Scientist: A phenylalanine stands out among the small side chains of a loop on our target, the DnaK suppressor protein DksA N-terminal domain-containing protein from Pseudomonas.

The target sequence is: MTKEELLAMPAADYMNDVQLAFFRNLLLARLEELHVHYRDGKVQLESLENAADPADQAGVEEQRMFLGRSLQRDAAAIQEVKVALNDMESSYGFSVLTGEPIGLERLLVCPTAMYTVDEQNRRERHQLHLARTA

The starting minibinder, 92 residues long, is: GASLDEQLEALEEPVELERARRAGGGAPDPELEARIQAKIEEARRRLAAIYREIEDDLPEGSPEREAAEEEHERQFKELIRLIREFQRASAQ

Here is the predicted structure of the unmutated complex.
């Protein structure tokens, strides 16, 4: 099924078994991508060799920090995908706050989204308010 | 207005009726389906209102807020279960 075919489905079909299968496959492909990227980053980190020259060693430490941050980002993204896959049997595609549909177009761009665009904007505005009053 | 739990309970019978009728080979009942959709939309509005009350009235991290958030999550899961049950019935 193509993205165009998905978007042409009636609104009443939102997150039926066909649409859930589409997003499950999309998320499984992304999970595999992330696992490969994480594994490659681990191999690169483990292959870094300390250098005798202090200037060269500074470059090694800089690369070590970069790889460590990349692995952390990959791990967080993997967890988000796993949560979304776990929700396929229950609540995927609906806002955890309101039960509103998140929307097919938003989920095609961000398949791990848990809020609608409006809710995301309200949450960002509310957090800005709390920071000002703290 | 009916509480959210009352609204969710009121959805059980019409969703089950549509499911049983469709499983027995019956044609879609557009009037029943429209009534179910309207009740779902009302439940969504109430769920959203409850969360706004939690945010506005209860301090973050308080035991009262944590208990209210747990109840809200239970209600959310129940609403989505009913929505999905209705959608499976309509797909048959």
């Amino acid at each position: 099924m193509t993205k165009e075919e998905l978007l042409a489905m009636p609104a009443a079909d939102y997150m039926n078994d066909v649409q859930l299968a589409f997003f499950r496959n999309l998320l499984l492909a992304r999970l595999e991508e992330l696992h490969v990227h994480y594994r490659d980053g681990k191999v690169q980190l483990e292959s870094l060799e300390n250098a005798a020259d202090p200037a060269d060693q500074a470059g090694v430490e800089e690369q070590r920090m970069f790889l460590g941050r990349s692995l952390q980002r990959d791990a967080a993204a993997i967890q988000e995908v796993k949560v979304a896959l776990n929700d396929m049997e229950s609540s995927y595609g609906f806002s955890v706050l309101t039960g509103e549909p998140i929307g097919l177009e938003r989920l095609l761009v961000c398949p791990t989204a848990m809020y609608t665009v409006d809710e995301q904007n309200r949450r960002e505005r509310h957090q800005l308010h709390l920071a000002r009053t703290a | 207005g009916a509480s959210l739990d009352e609204q969710l309970e009121a959805l059980e019978e019409p969703v089950e009726l549509e499911r049983a009728r469709r499983a027995g080979g019956g044609a879609p009942d557009p009037e029943l389906e429209a009534r179910i959709q309207a009740k779902i939309e009302e439940a969504r509005r109430r769920l959203a209102a409850i969360y706004r009350e939690i945010e506005d009235d209860l301090p973050e991290g308080s035991p009262e807020r944590e208990a209210a958030e747990e109840e809200h999550e239970r209600q959310f899961k129940e609403l989505i279960r009913l929505i999905r049950e209705f959608q499976r019935a309509s797909a048959q």

How do they meet?

Colleague: That residue is target F94. Binder helix 3 lies against it, while helix 2 meets L97 through E100 further along the loop. All structures and binding effects here are computed rather than measured, and may be mistaken.

Scientist: True or false: the Q37E variant and the starting design bind about equally?

Colleague: False; the variant is predicted to bind better. The replacement adds a negative charge to helix 2, but neither side chain keeps contact with the target, so the contacts don't explain the gain. This variant becomes the parent sequence, the design we build on.

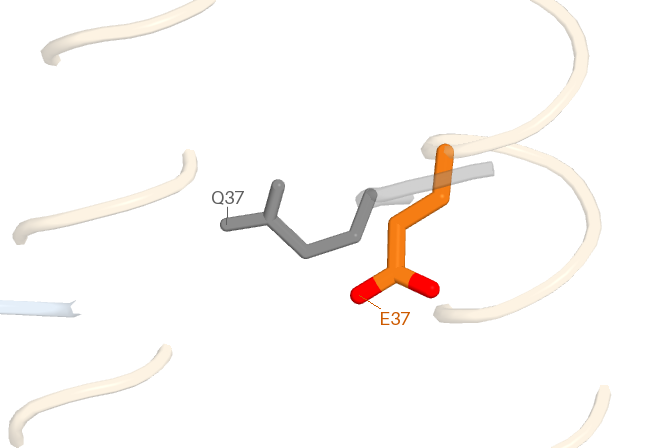
Q37E, with the old side chain gray and the new one orange; target residues, blue in close-ups, are too distant to appear. Here and below, any dashes link polar atoms that lie close in one sampled model; only those that persist from model to model count as bonds in the text.

Scientist: Is Q75F+I80V worth pursuing?

Colleague: Yes, modelled binding improves. On helix 3, the smaller V80 keeps isoleucine's contacts with target S91 and F94 but no longer reaches G99. Position 75 stays off the target. Elsewhere, binder R44 gains a salt bridge with target E100, and binder A48 trades contact with T98 for a backbone hydrogen bond to L97. Neither replacement can take sole credit, and both join the parent sequence.

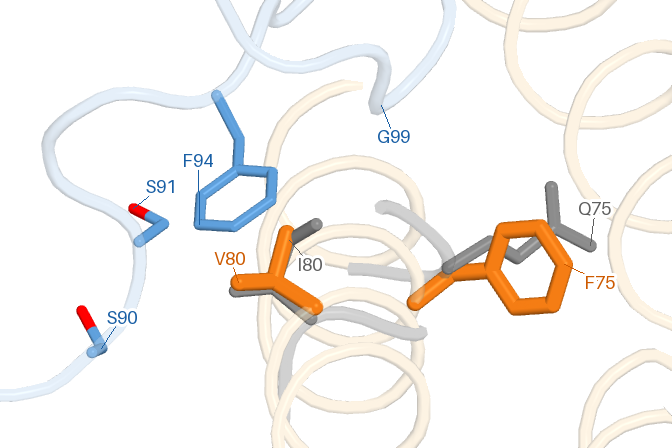
Q75F+I80V, with target S90, S91, F94 and G99.

Scientist: F76R: good idea or bad idea?

Colleague: Bad idea; predicted binding drops sharply. Binder F76, on helix 3, rests against target S91, F94, S95 and V96. With arginine, the binder cannot be placed reliably. A flexible, charged side chain is probably a poor substitute for a flat, nonpolar ring there.

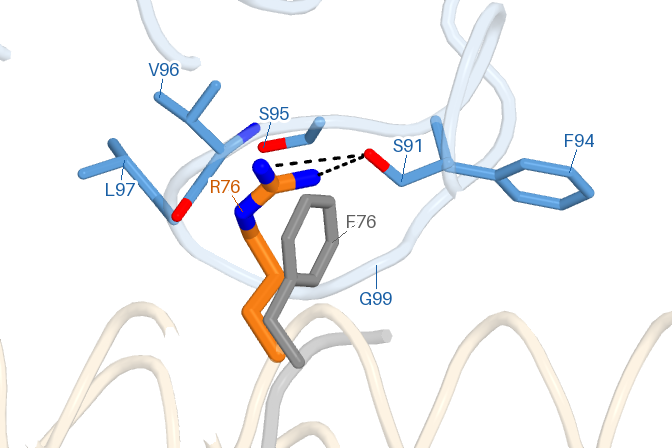
F76R, with target S91, F94, S95, V96, L97 and G99.

Scientist: Does R44N+Q87F gain or lose affinity against the parent sequence?

Colleague: It loses a great deal of predicted affinity. On helix 2, R44 lies along target T98 and E100, hydrogen-bonds to the G99 backbone and pairs with E100's charge. The shorter, neutral asparagine bonds to the T98 backbone and still touches E100, but cannot form the salt bridge. On helix 3, F87 settles against target A12, Y14 and F94, which glutamine only grazes. Losing the arginine may outweigh that added packing, though the effects aren't separated.

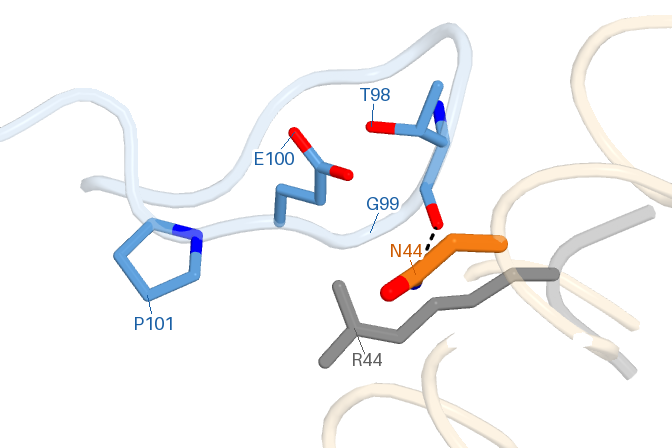
R44N, with target T98, G99, E100 and P101.

Scientist: What does F76N+R84H do to binding?

Colleague: It greatly weakens computed binding. N76 hydrogen-bonds to the backbone of target S95 and G99 and still touches V96, but gives up the ring's contacts with S91 and F94. Further along helix 3, H84 touches target M15 and F94, without arginine's hydrogen bond to the M15 backbone. The new polar bonds apparently don't repay the losses, and either replacement could contribute.

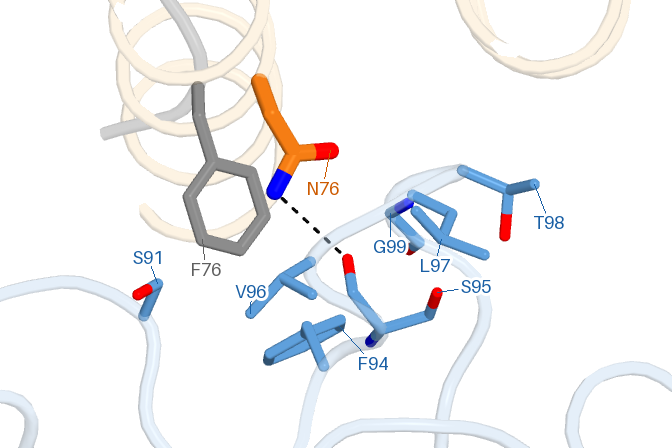
F76N, with target S91 and F94 through G99.

Scientist: F76S and the parent sequence bind about equally. True or false?

Colleague: False; the variant is expected to bind worse. Serine hydrogen-bonds to the backbone of target S95, V96 and G99, but retains only V96 among the ring's packing partners. This single replacement suggests that covering the loop matters more than bonding to it, perhaps because polar groups must first shed their water. The parent sequence keeps F76.

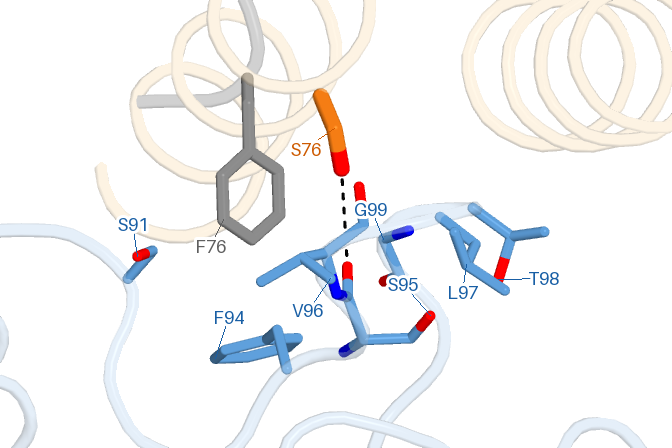
F76S, with target S91 and F94 through G99.

Scientist: Is E55N+V80R worth pursuing for binding?

Colleague: No, it is predicted to bind far worse, and its position on the target is uncertain. E55N removes the helix 2 charge that pairs with target R123, while V80R puts a long, charged side chain where valine meets target S91 and F94. Either could be costly.

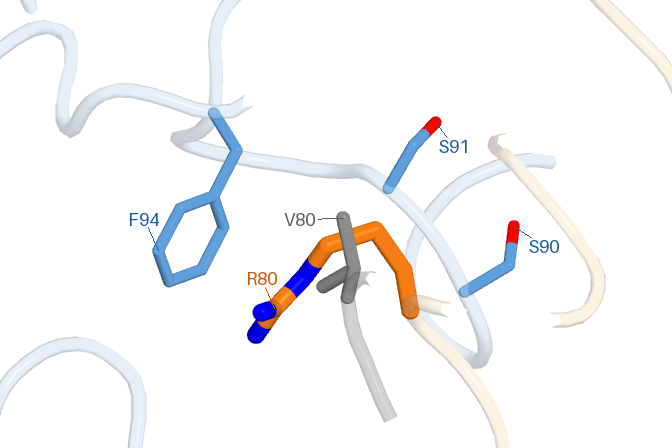
V80R, with target S90, S91 and F94.

Scientist: Is R44F+R45E a good or bad idea?

Colleague: A bad one; modelled binding falls steeply, and no dependable arrangement emerges. Phenylalanine cannot reproduce R44's hydrogen bond to target G99 or its salt bridge with E100. Binder R45 has no lasting target contact, but reversing its charge may make helix 2 less suited to the acidic E100.

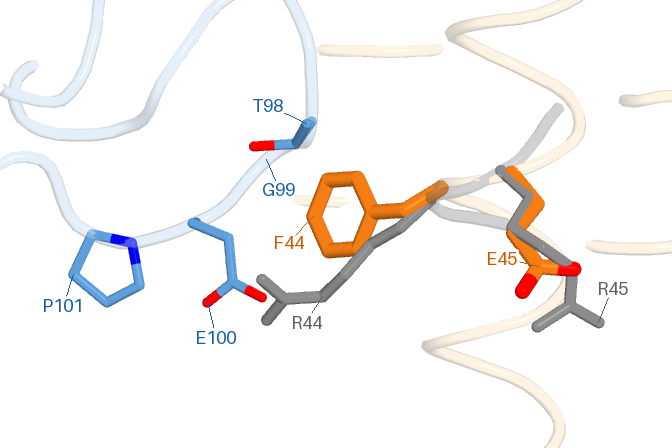
R44F+R45E laid onto the earlier design's pose, with target T98, G99, E100 and P101.

Scientist: Explain whether L47M+H72S gains or loses affinity.

Colleague: It loses affinity in the prediction. On helix 2, M47 keeps leucine's contacts with target L97 and T98 and adds G99. On helix 3, H72 touches target V96 and hydrogen-bonds to its backbone, whereas the short serine makes no lasting contact. That lost link is a plausible cause, though methionine may share the blame.

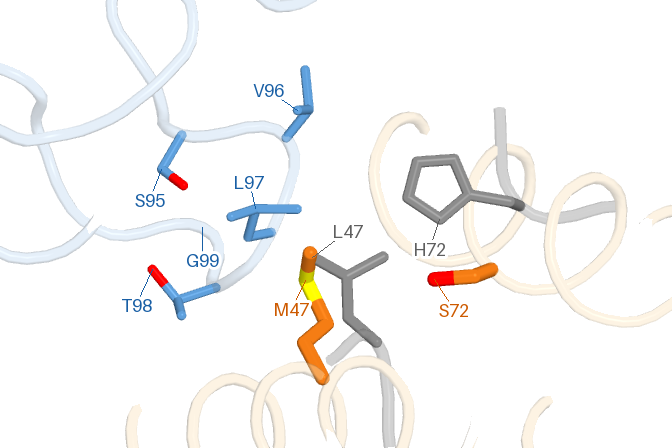
L47M+H72S, with target S95 through G99.

Scientist: What does E18H+E73Y do to binding?

Colleague: It strengthens predicted binding. Position 18, on helix 1, stays off the target. On helix 3, Y73 just brushes target D87, where glutamate has no stable contact. Removing a negative charge near that aspartate might help, but neither replacement is tested alone. Elsewhere, binder R44 regains packing against G99 and loses its E100 salt bridge, so the contacts offer no clear explanation. Both replacements enter the parent sequence.

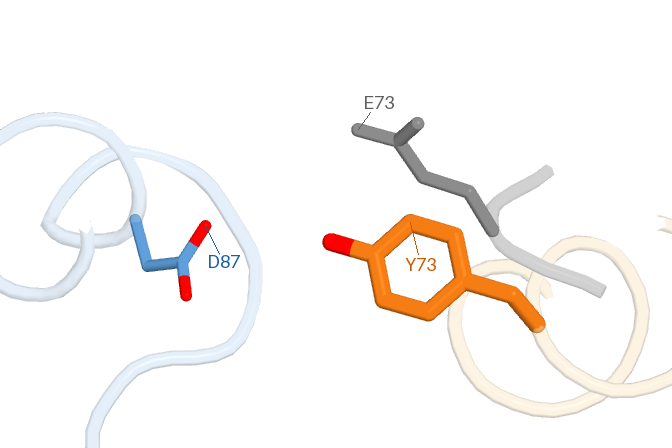
E73Y, with target D87.

Scientist: True or false: P28R binds about as well as this new parent sequence?

Colleague: True, they are predicted to bind about equally. Position 28 sits in a binder loop, and neither proline nor arginine engages the target. Binder R84 loses contact with target F94, at no apparent cost. The replacement isn't carried forward.

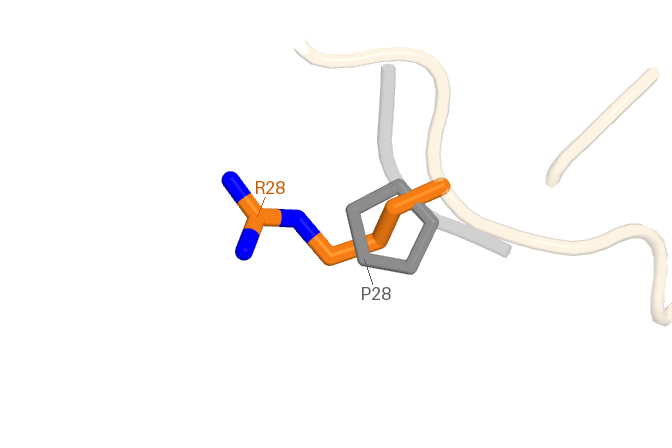
P28R, with no target residue near enough to draw.

Scientist: Is L47I worth pursuing?

Colleague: No, computed binding is far worse. Binder L47 touches both target L97 and T98, while isoleucine reaches only T98. The two side chains are the same size and similarly hydrophobic, but isoleucine branches closer to the backbone. That suggests shape and reach matter here, and that even a conservative replacement can spoil the fit.

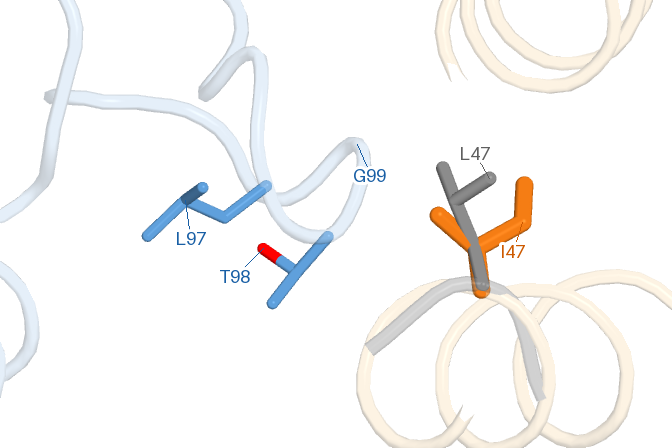
L47I, with target L97, T98 and G99.

Scientist: R44F+E55R: good idea or bad?

Colleague: Bad; expected affinity drops a long way, with no trustworthy placement of the binder. In the parent sequence, R44 lies across target T98, G99 and E100 and bonds to the G99 backbone, while E55 forms salt bridges with target R122 and R123. Phenylalanine lacks the hydrogen-bond donor, and R55 would face positive charges. Both changes plausibly hurt.

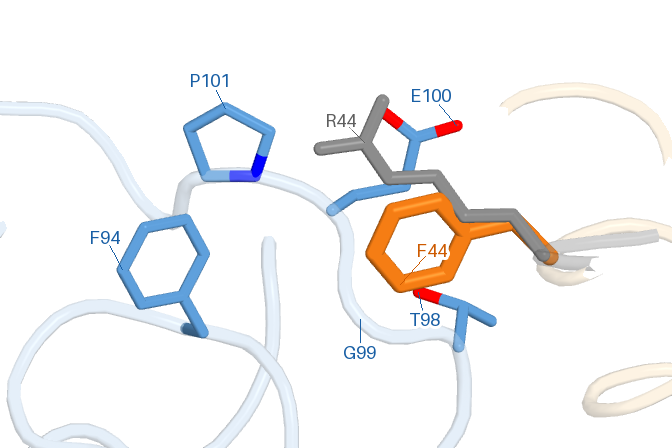
R44F laid onto the earlier design's pose, with target F94 and T98 through P101.

Scientist: Does H72M+R84Y gain or lose affinity?

Colleague: It is predicted to lose heavily. Binder H72 now hydrogen-bonds to the backbone of target L97, and R84 to that of E89 and S90 while leaning on F94. Methionine's side chain cannot donate a hydrogen bond, and tyrosine has one donor group where arginine has several. Losing those bonds may explain the result, but the variant's structure is too uncertain to tell.

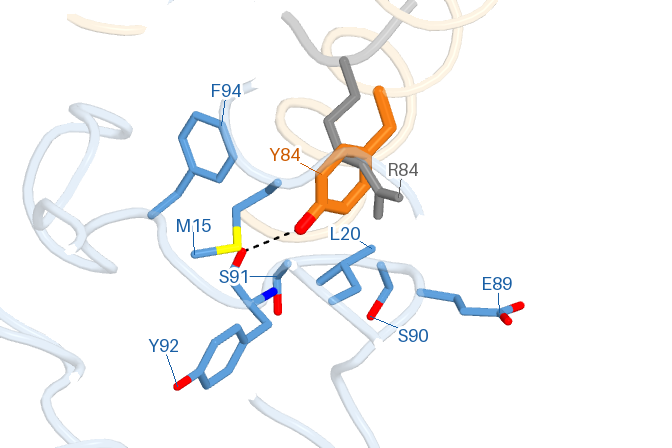
R84Y, with target M15, L20, E89, S90, S91, Y92 and F94.

Scientist: What does R44F+A48M do?

Colleague: It weakens modelled binding severely, leaving no reliable bound structure. R44's bond to the target backbone is again forfeited. Binder A48, on helix 2, sits against target T98, where methionine may be too bulky. Every variant containing R44F fares badly, which casts suspicion on it, although it never appears alone.

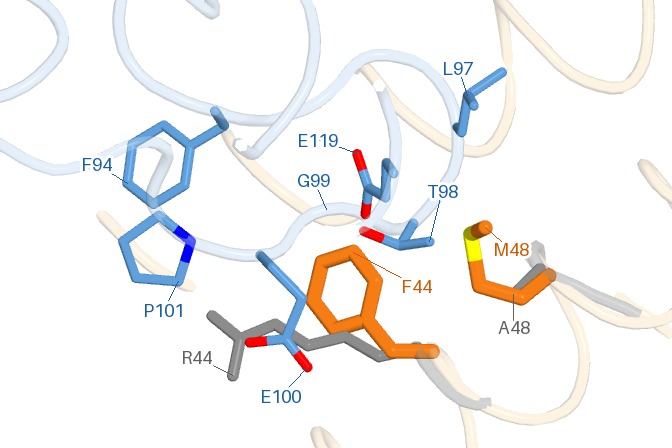
R44F+A48M laid onto the earlier design's pose, with target F94, L97 through P101, and E119.

Scientist: R44K+L47D and the parent sequence bind about equally. True or false?

Colleague: False; predicted binding is much worse, and the binder's placement is unresolved. Lysine keeps R44's charge but has less reach and a different hydrogen-bonding geometry. Aspartate puts a short, charged side chain where L47 meets target L97 and T98. Given L47I, losing leucine could be enough, so this says little about lysine itself.

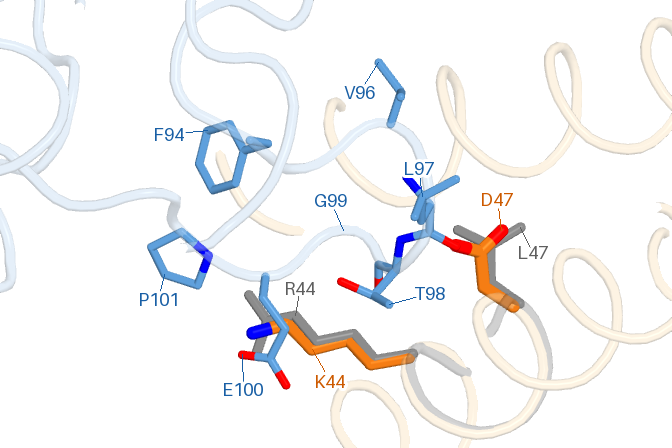
R44K+L47D laid onto the earlier design's pose, with target F94 and V96 through P101.

Scientist: Which design comes out best overall?

Colleague: The one carrying E18H+Q37E+E73Y+Q75F+I80V. It is predicted to bind far better than the start, with a confidently modelled interface.

Its sequence is: GASLDEQLEALEEPVELHRARRAGGGAPDPELEARIEAKIEEARRRLAAIYREIEDDLPEGSPEREAAEEEHYRFFKELVRLIREFQRASAQ

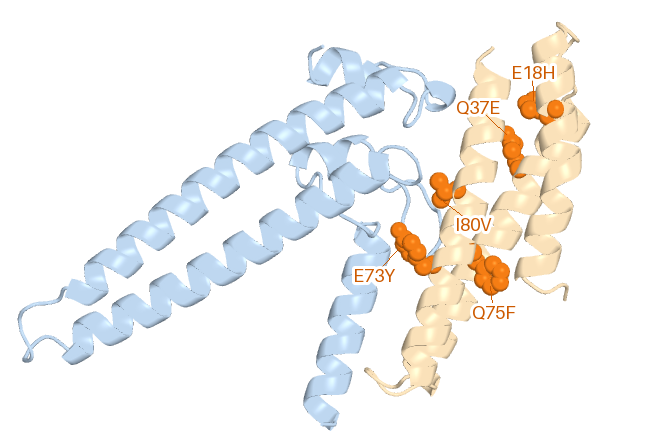
The whole final complex, with the target pale blue, the binder pale orange and side chains that differ from the start as orange spheres.

Scientist: So what does this target want from a binder?

Colleague: The predictions favor two helices fitting closely around the target loop from S91 to E100. The clearest evidence is for an aromatic ring at binder position 76, covering target S91 and F94 through V96, and leucine at 47, reaching target L97 and T98. Binder A48, Y51, V80 and I83 complete the packing.

Around that core, they favor hydrogen-bond donors that reach the target backbone, namely binder R44, H72 and R84, plus an acidic E55 facing target R122 and R123. Support for these comes only from paired replacements. Binder K77 also pairs with target D87, though its contribution is untested.

They disfavor polar or charged side chains at 76, isoleucine at 47 and, less certainly, charge at 47 or 80, bulk at 48 and loss of arginine at 44. The predicted gains come from variants that preserve the core and mostly alter positions at or beyond the edge of the interface.